The binder covered a largely helical patch on an HPt domain-containing protein from Colwelliaceae. Leucine, isoleucine, methionine, phenylalanine and valine side chains made much of this surface hydrophobic, while acidic and small polar residues lay alongside them.

Target sequence: MANFNGIDFDVGVSNVLGDEALFKEILVMFYQDHYLDGDKLQSAIQEKDIDSVKHIVHTLKGVACSVGAIDLFEATKVFDLAVNDDKREDFDRLFSKLSPEINRVMKGIELLLDVS

The starting design was a helical minibinder of 81 residues: ALEVARIILYTIRNVPPSDGKYLLNLMARALAARLRGSEFHDRLKQFAAQIFNAGSDEELERILARFESFAERVQADLESQ

Folding the sequences together gives this model.
């Protein structure tokens, strides 16, 4: 499966030399670390905690790239640029673009974990 | 363990540290879970924590160099058997 819920499995599996089971374990770790990031980011924006906004977006950009979540990566990249340029008036709009990509990826991993 | 060493070495050598540190952290934690009960488990957990806690790119590069040396020793030992 080349793409599943915004995750490019071919890219992800190639990063671990074809070990599909390892890539799935990596996705479990990614989920465990980041499944609340949408909620945390929304709260940080509402509370004007700009340091938290910067940290969450920058970290998620790096990990999204690492696991082959290209659409999530592009959305975090755009947001990260706006943080760096101090364009706080754009954060709500950018969150509306980023949040669906986070949710899509996390739902896909939940399905892979076969959790009820 | 030989496959673990090979994957780690490939990633360190082929991905820039700033891009690869998140993958290496995730990978080290997943691989440590596979190798529970071995000395590799403890070393992998240590490397994952060190990567996570690195405070600069220079510190990260030193950590990755030590991790690469560890993986090379593991690979060499297993291939000599």
């Amino acid at each position: 499966m080349a793409n599943f819920n915004g995750i490019d499995f071919d890219v992800g599996v190639s990063n671990v030399l074809g070990d599909e089971a390892l890539f799935k374990e990596i996705l479990v770790m990614f989920y465990q670390d980041h499944y609340l990031d949408g909620d945390k980011l929304q709260s940080a924006i509402q509370e004007k905690d700009i340091d938290s906004v910067k940290h969450i977006v920058h970290t998620l950009k790096g990990v999204a790239c690492s696991v082959g979540a290209i659409d999530l990566f592009e959305a975090t990249k755009v947001f990260d640029l706006a943080v760096n340029d101090d364009k706080r008036e754009d954060f709500d709009r950018l969150f509306s673009k980023l949040s669906p990509e986070i949710n899509r990826v996390m739902k896909g991993i939940e399905l892979l974990l076969d959790v009820s | 363990a030989l496959e673990v060493a090979r994957i780690i070495l490939y990633t360190i050598r082929n991905v820039p540290p700033s891009d690869g540190k998140y993958l290496l952290n995730l990978m080290a934690r997943a691989l440590a879970a596979r190798l529970r009960g071995s000395e590799f488990h403890d070393r992998l957990k240590q490397f994952a924590a060190q990567i996570f806690n690195a405070g600069s790119d220079e510190e990260l590069e030193r950590i990755l160099a030590r991790f690469e040396s560890f993986a090379e020793r593991v690979q060499a030992d297993l291939e000599s058997q």

All structures and effects on binding described here came from computational prediction, not from laboratory measurement. Each trial made one or two swaps in the best design so far, called the template, and was judged against it.

In trial 1, Leu26Val with Arg34Phe was expected to weaken binding. Both positions lay on the binder's second helix, where Leu26 had rested against target Ile26, Met29 and Phe30, and Arg34 had formed salt bridges with target Asp19 and Glu25 while touching Leu22. The variant could not be placed reliably on the target, so its contacts were unknown. Valine's shorter reach and phenylalanine's lack of charge were both plausible causes.

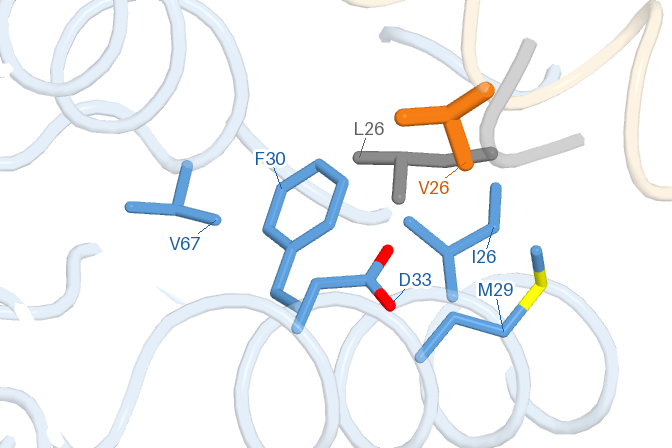
Binder Leu26Val, with the old side chain in gray, the new one in orange, and target Ile26, Met29, Phe30, Asp33 and Val67 in blue. The close-ups each come from a single predicted structure, whose polar contacts are dashed; the text counts only contacts that most of the models share.

Trial 2 combined Arg29Met and Arg34Lys, and against the template this variant was predicted to bind more weakly. Binder Arg29, also on the second helix, had lain against target Met29 and paired with Asp33. Methionine could not supply that salt bridge, and lysine at position 34 kept the charge but offered less reach and fewer hydrogen-bond donors. No dependable complex emerged, and either swap could have been responsible.

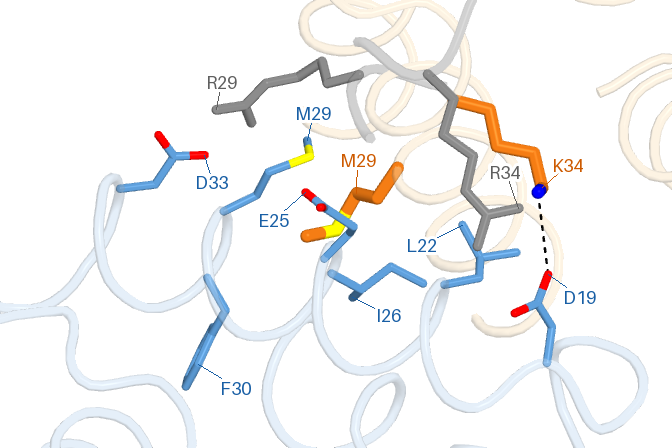
Binder Arg29Met and Arg34Lys, with target residues including Asp19, Glu25, Met29 and Asp33.

Incorporating Ile7Tyr and Arg34Ala in trial 3 reduced the predicted affinity. Ile7, on the binder's first helix, had nestled among target Val16, Leu17, Asp19 and Leu22. Tyrosine may have fitted poorly there, and alanine could not replace the salt bridges of Arg34, but the variant's placement was too uncertain to show what had happened.

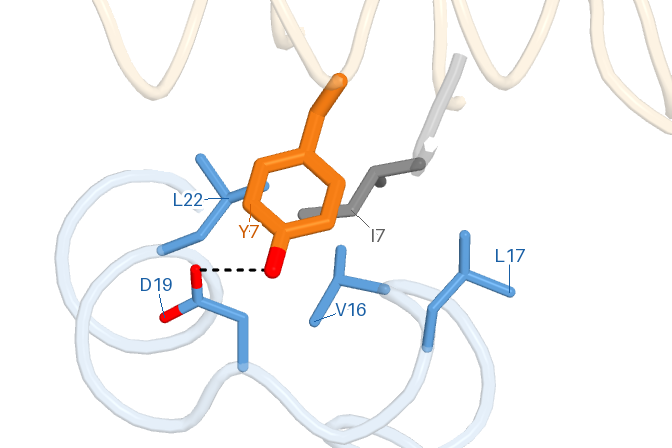
Binder Ile7Tyr beside target Val16, Leu17, Asp19 and Leu22.

The Asn14His variant of trial 4 was predicted to keep about the affinity of the template. Neither side chain at this first-helix position made lasting contact with the target, which probably explained the indifference. The swap was not kept.

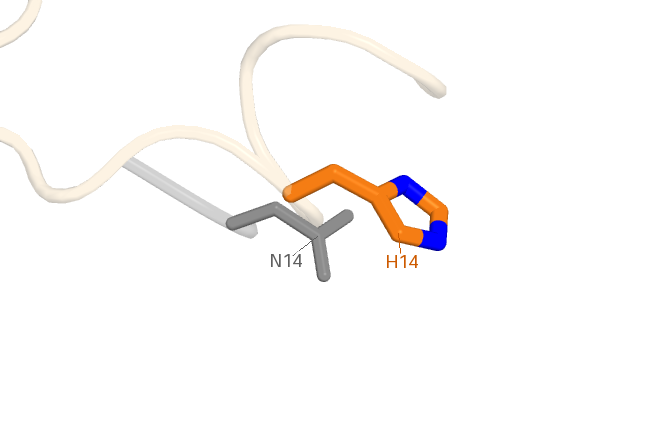
Binder Asn14His, with no target residue near enough to draw.

In trial 5, Arg6Leu with Arg34Leu was expected to weaken binding. Arg6, on the binder's first helix, had only grazed target Leu17, whereas Arg34 had engaged the acidic Asp19 and Glu25. The variant found no convincing position on the target. Every variant lacking Arg34 had now fared worse, which suggested that its salt bridges mattered, although it had always been swapped alongside another residue.

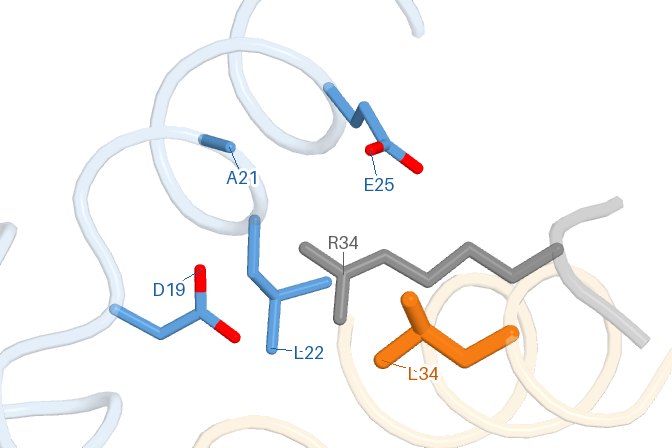
Binder Arg34Leu, laid onto the template's pose, with target Asp19, Ala21, Leu22 and Glu25.

Trial 6 set Tyr10Phe against the template, and the two were predicted to bind about equally. Either ring at this first-helix position leaned on target Leu17, so the tyrosine hydroxyl seemed to add little in this design. The template retained Tyr10.

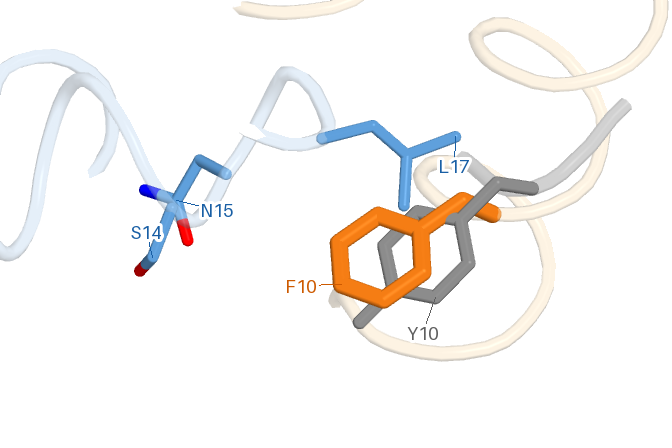
Binder Tyr10Phe beside target Ser14, Asn15 and Leu17.

Incorporating Ile7Gln in trial 7 left the computed affinity about the same. Glutamine still touched target Leu17, but exchanged the rest of isoleucine's packing for hydrogen bonds to the backbone of target Val16 and to Asp19. The polar contacts apparently made up for the lost packing, as could happen where a hydrophobic patch bordered a loop with available polar groups. The swap was not carried forward.

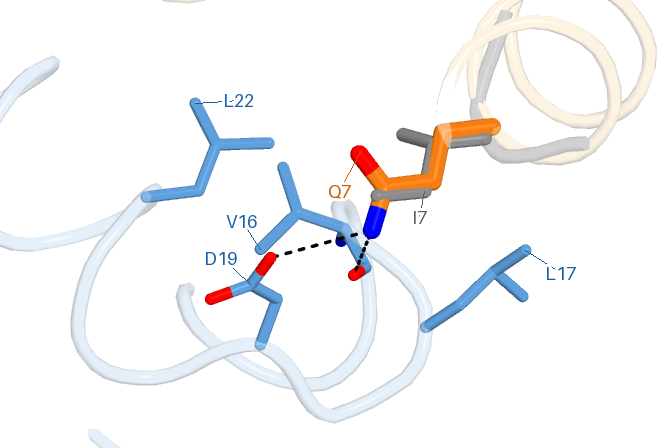
Binder Ile7Gln beside target Val16, Leu17, Asp19 and Leu22.

The variant of trial 8, carrying Tyr22Trp and Arg29Met, was predicted to lose affinity. Tyr22, on the binder's second helix, had lain across target Thr59, Gly62 and Val63, where glycine's lack of a side chain left room for a ring. The larger tryptophan may not have fitted, and methionine again removed the charge facing target Asp33. No trustworthy bound structure was available to check either idea.

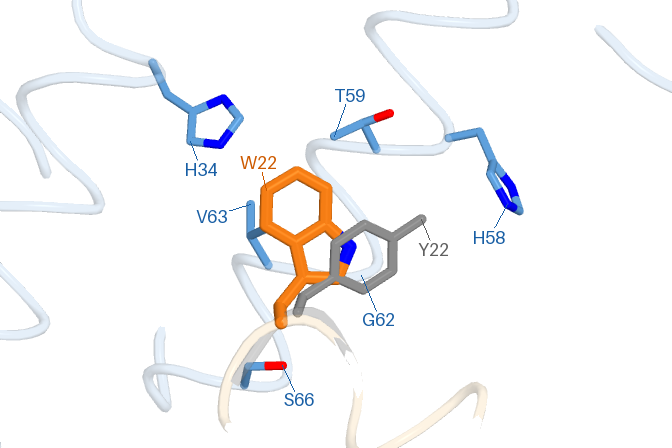
Binder Tyr22Trp, laid onto the template's pose, with target residues including Thr59, Gly62 and Val63.

In trial 9, Ile7Phe with Ala30Ile was expected to leave binding much as it was. Phenylalanine kept the same target neighbours as Ile7. On the second helix, Ala30 had touched only target Met29, whereas isoleucine also reached Leu22, Glu25 and Ile26. Elsewhere, binder Val4 met target Leu22, but binder Leu23 lost target Asn15 and binder Leu26 lost target Ile26 and Phe30. The added bulk seemed to have moved the packing around without improving it, and neither swap was kept.

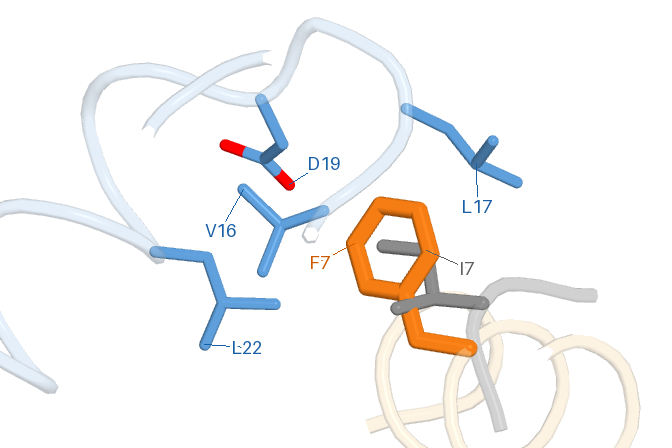
Binder Ile7Phe beside target Val16, Leu17, Asp19 and Leu22.

Trial 10 paired Tyr22Trp with Leu31Glu, and the modelled binding was weaker than the template's. Leu31, on the binder's second helix, had contacted target Leu22. Glutamate would have brought a negative charge to that hydrophobic spot, in a region that was already acidic. The complex was not predicted with confidence, and tryptophan's share of the loss again remained unknown.

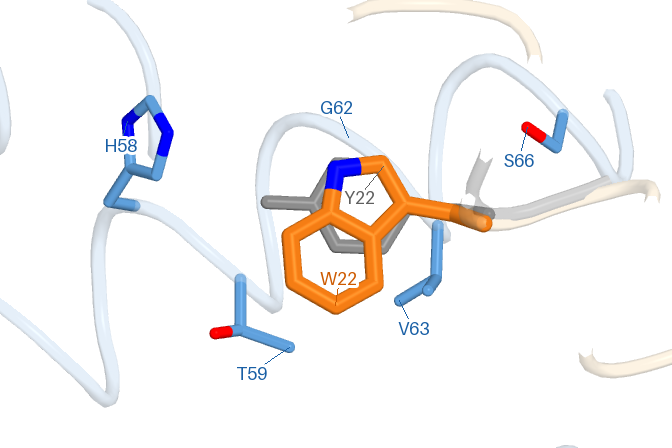
Binder Tyr22Trp beside target His58, Thr59, Gly62, Val63 and Ser66.

Incorporating Leu31Gln alone in trial 11 reduced the predicted affinity. Even this uncharged polar residue left the binder without a well-defined position on the target. Position 31 therefore appeared to need a hydrophobic side chain against target Leu22, a reading that also fitted the glutamate variant.

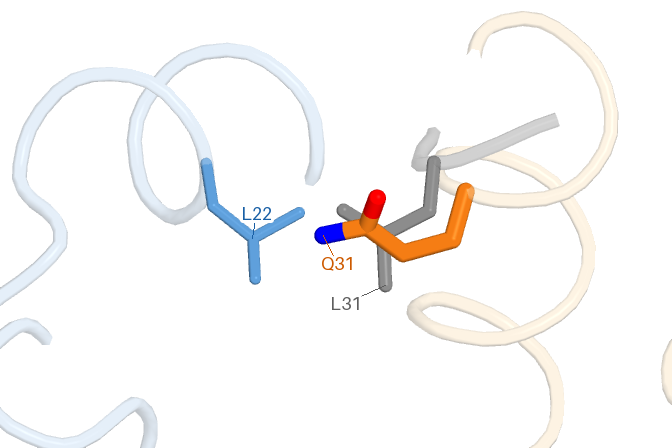
Binder Leu31Gln beside target Leu22.

The Asn25Ser variant of trial 12 was predicted to gain a great deal of affinity, and it became the template. Neither asparagine nor serine at this second-helix position touched the target consistently, so the contacts did not explain the gain. A smaller residue next to binder Leu26 might have let the helix settle differently, but that was conjecture.

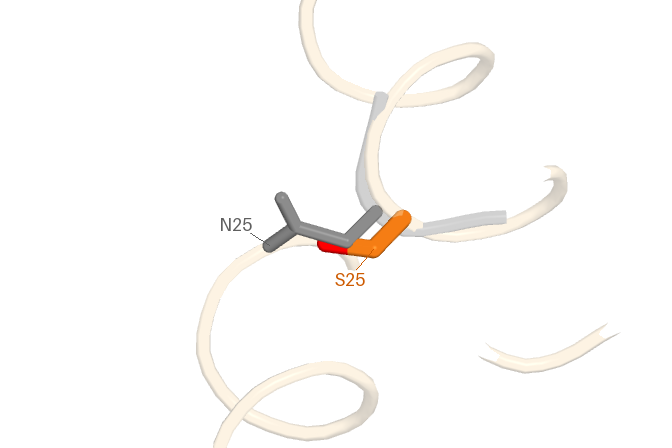
Binder Asn25Ser, with no target residue near enough to draw.

In trial 13, Leu26Phe with Ser69Ala was expected to improve binding, and both swaps entered the template. Binder Leu26 had by then been touching only target Ile26 and Met29. Phenylalanine kept these and extended to Phe30 and Val63, although binder Tyr22 drew away from target Thr59. Position 69, on the fourth helix, had no stable target contact before or after. Better filling of the hydrophobic patch was the likelier explanation, but the trial did not separate the two swaps.

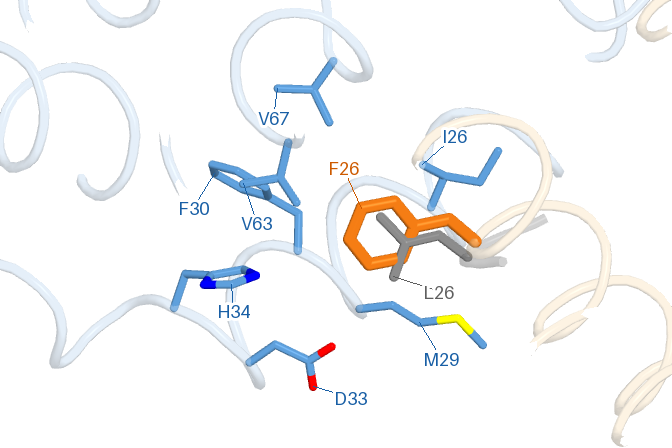
Binder Leu26Phe among target residues including Ile26, Met29, Phe30 and Val63.

Trial 14 compared Tyr10Arg with the template, and the variant was predicted to bind more weakly. In this template, binder Tyr10 hydrogen-bonded to the backbone of target Ser14 and lay against Asn15 and Leu17. Arginine held on to Leu17 alone, and binder Ile7 also lost its packing with target Val16, Leu17 and Asp19. The ring may thus have helped to seat the neighbouring turn of the first helix.

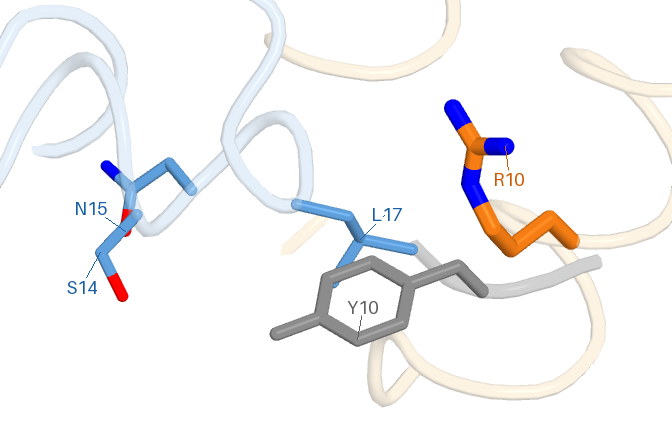
Binder Tyr10Arg beside target Ser14, Asn15 and Leu17.

Incorporating Ser18Arg and Phe26Trp in trial 15 boosted the predicted affinity, and both were carried forward. Tryptophan retained phenylalanine's partners, reached target Val67 and formed a hydrogen bond with Asp33. Binder Ala30 shifted from target Met29 to Glu25, and binder Leu23 lost target Asn15. Position 18, on the second helix, made no persistent target contact as either residue. It was tempting to credit the tryptophan, but a double swap could not establish that.

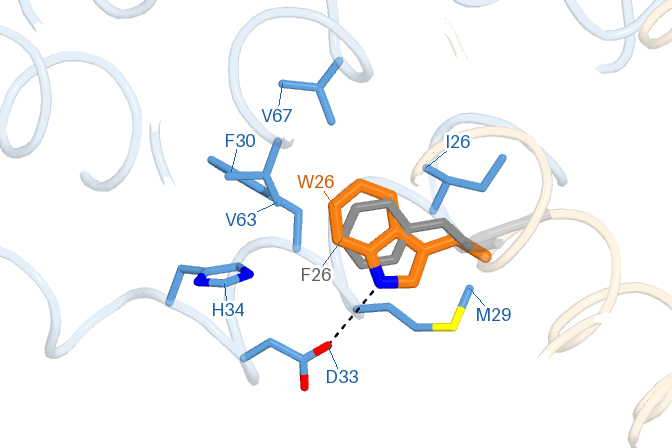
Binder Phe26Trp among target residues including Ile26, Met29, Phe30, Asp33, Val63 and Val67.

The Trp26Phe variant of trial 16 was predicted to gain affinity, and it became the template. Phenylalanine gave up target Val67 and the hydrogen bond to Asp33. Meanwhile, binder Val4 and Met27 came against target Leu22 as binder Ile7 left it, and binder Leu23 regained target Asn15 as binder Tyr10 and Thr11 lost their contacts with it. The smaller ring perhaps allowed a better overall fit. This design differed from that of trial 13 only by Ser18Arg, so the net gain belonged to the arginine. Direct contacts did not account for it, though long-range attraction to the acidic target was one possibility.

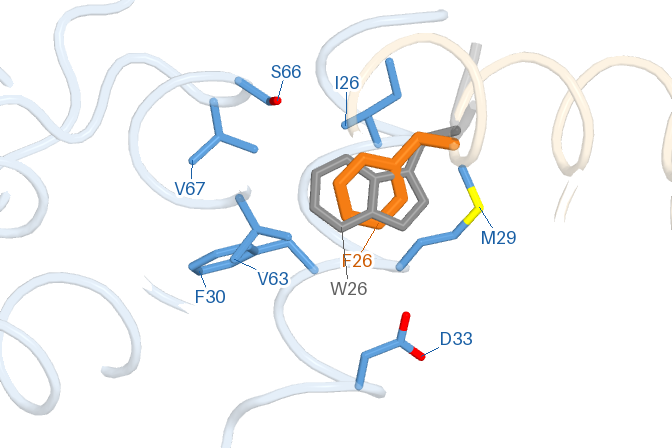
Binder Trp26Phe among target residues including Ile26, Met29, Phe30, Asp33, Val63 and Val67.

In trial 17, Ala5Val with Ala49Asp was expected to leave binding roughly unchanged. These positions, on the binder's first and third helices, had no regular contact with the target in either design, which probably made the extra bulk and charge easy to tolerate. Neither swap was kept.

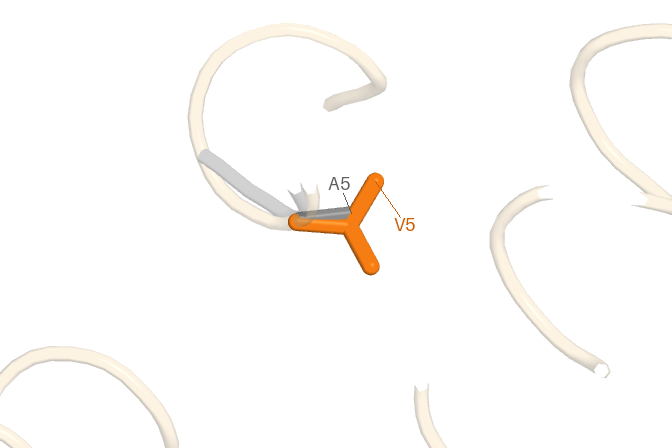
Binder Ala5Val, with no target residue near enough to draw.

Trial 18 combined Tyr10His and Ala33Arg, and against the template the variant was predicted to bind far more weakly. Histidine stayed on target Leu17 and added a hydrogen bond to the Ser14 backbone, while Arg33 on the second helix reached target Met29, which alanine had not. Binder Ile7 regained target Leu22, and binder Thr11 and Val15 picked up target Asn15. However, binder Val4 and Met27 lost target Leu22, and Phe52 on the third helix lost target Thr59. The binder may have tilted into a poorer fit, but the contacts did not clearly explain so large a loss, and neither swap could be blamed alone. Both were discarded.

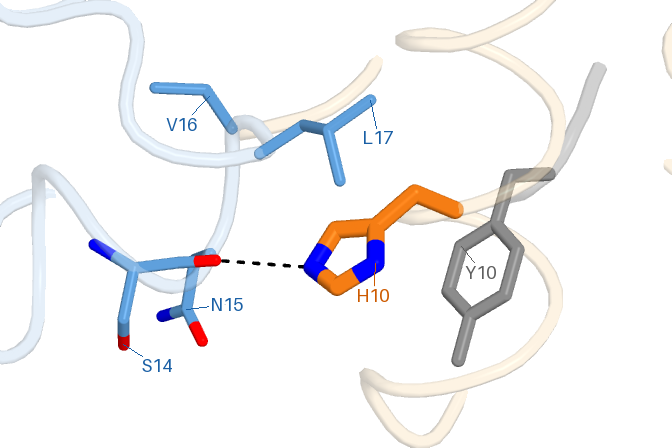
Binder Tyr10His beside target Ser14, Asn15, Val16 and Leu17.

The best design overall came from trial 16 and carried Ser18Arg, Asn25Ser, Leu26Phe and Ser69Ala. It was predicted to bind far better than the starting design, with a confidently modelled interface.

Final sequence: ALEVARIILYTIRNVPPRDGKYLLSFMARALAARLRGSEFHDRLKQFAAQIFNAGSDEELERILARFEAFAERVQADLESQ

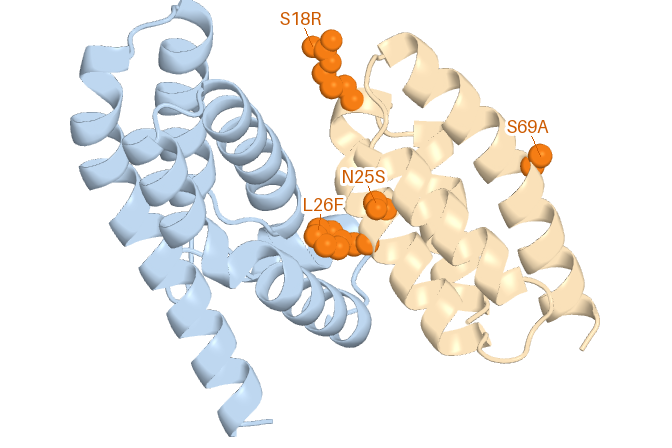
The whole final complex, with the target in pale blue, the binder in pale orange and the side chains that differ from the start as orange spheres.

Taken together, the predictions favored a binder whose second helix laid hydrophobic side chains on the target's nonpolar patch and offered arginines to the acidic residues beside it. At binder position 26 they preferred phenylalanine against target Ile26, Met29, Phe30 and Val63, even though tryptophan reached further. They supported keeping binder Tyr22 over target Gly62 and Val63, Arg29 opposite target Asp33, and Arg34 opposite target Glu25, although that evidence came only from paired swaps. Leucine was preferred to a polar residue at position 31, and binder Val4, Leu23, Met27 and Phe52 supplied further packing that no swap tested directly.

On the first helix, position 7 accepted isoleucine, glutamine or, in a paired swap, phenylalanine, while position 10 did best with tyrosine or phenylalanine against target Leu17. Binder Ser25 and Arg18 were both favored despite making no lasting contact with the target. The changes to avoid, by these predictions, were a polar residue at position 31, arginine at position 10, Tyr10His together with Ala33Arg and, less certainly, tryptophan at position 22 or the loss of Arg29 or Arg34.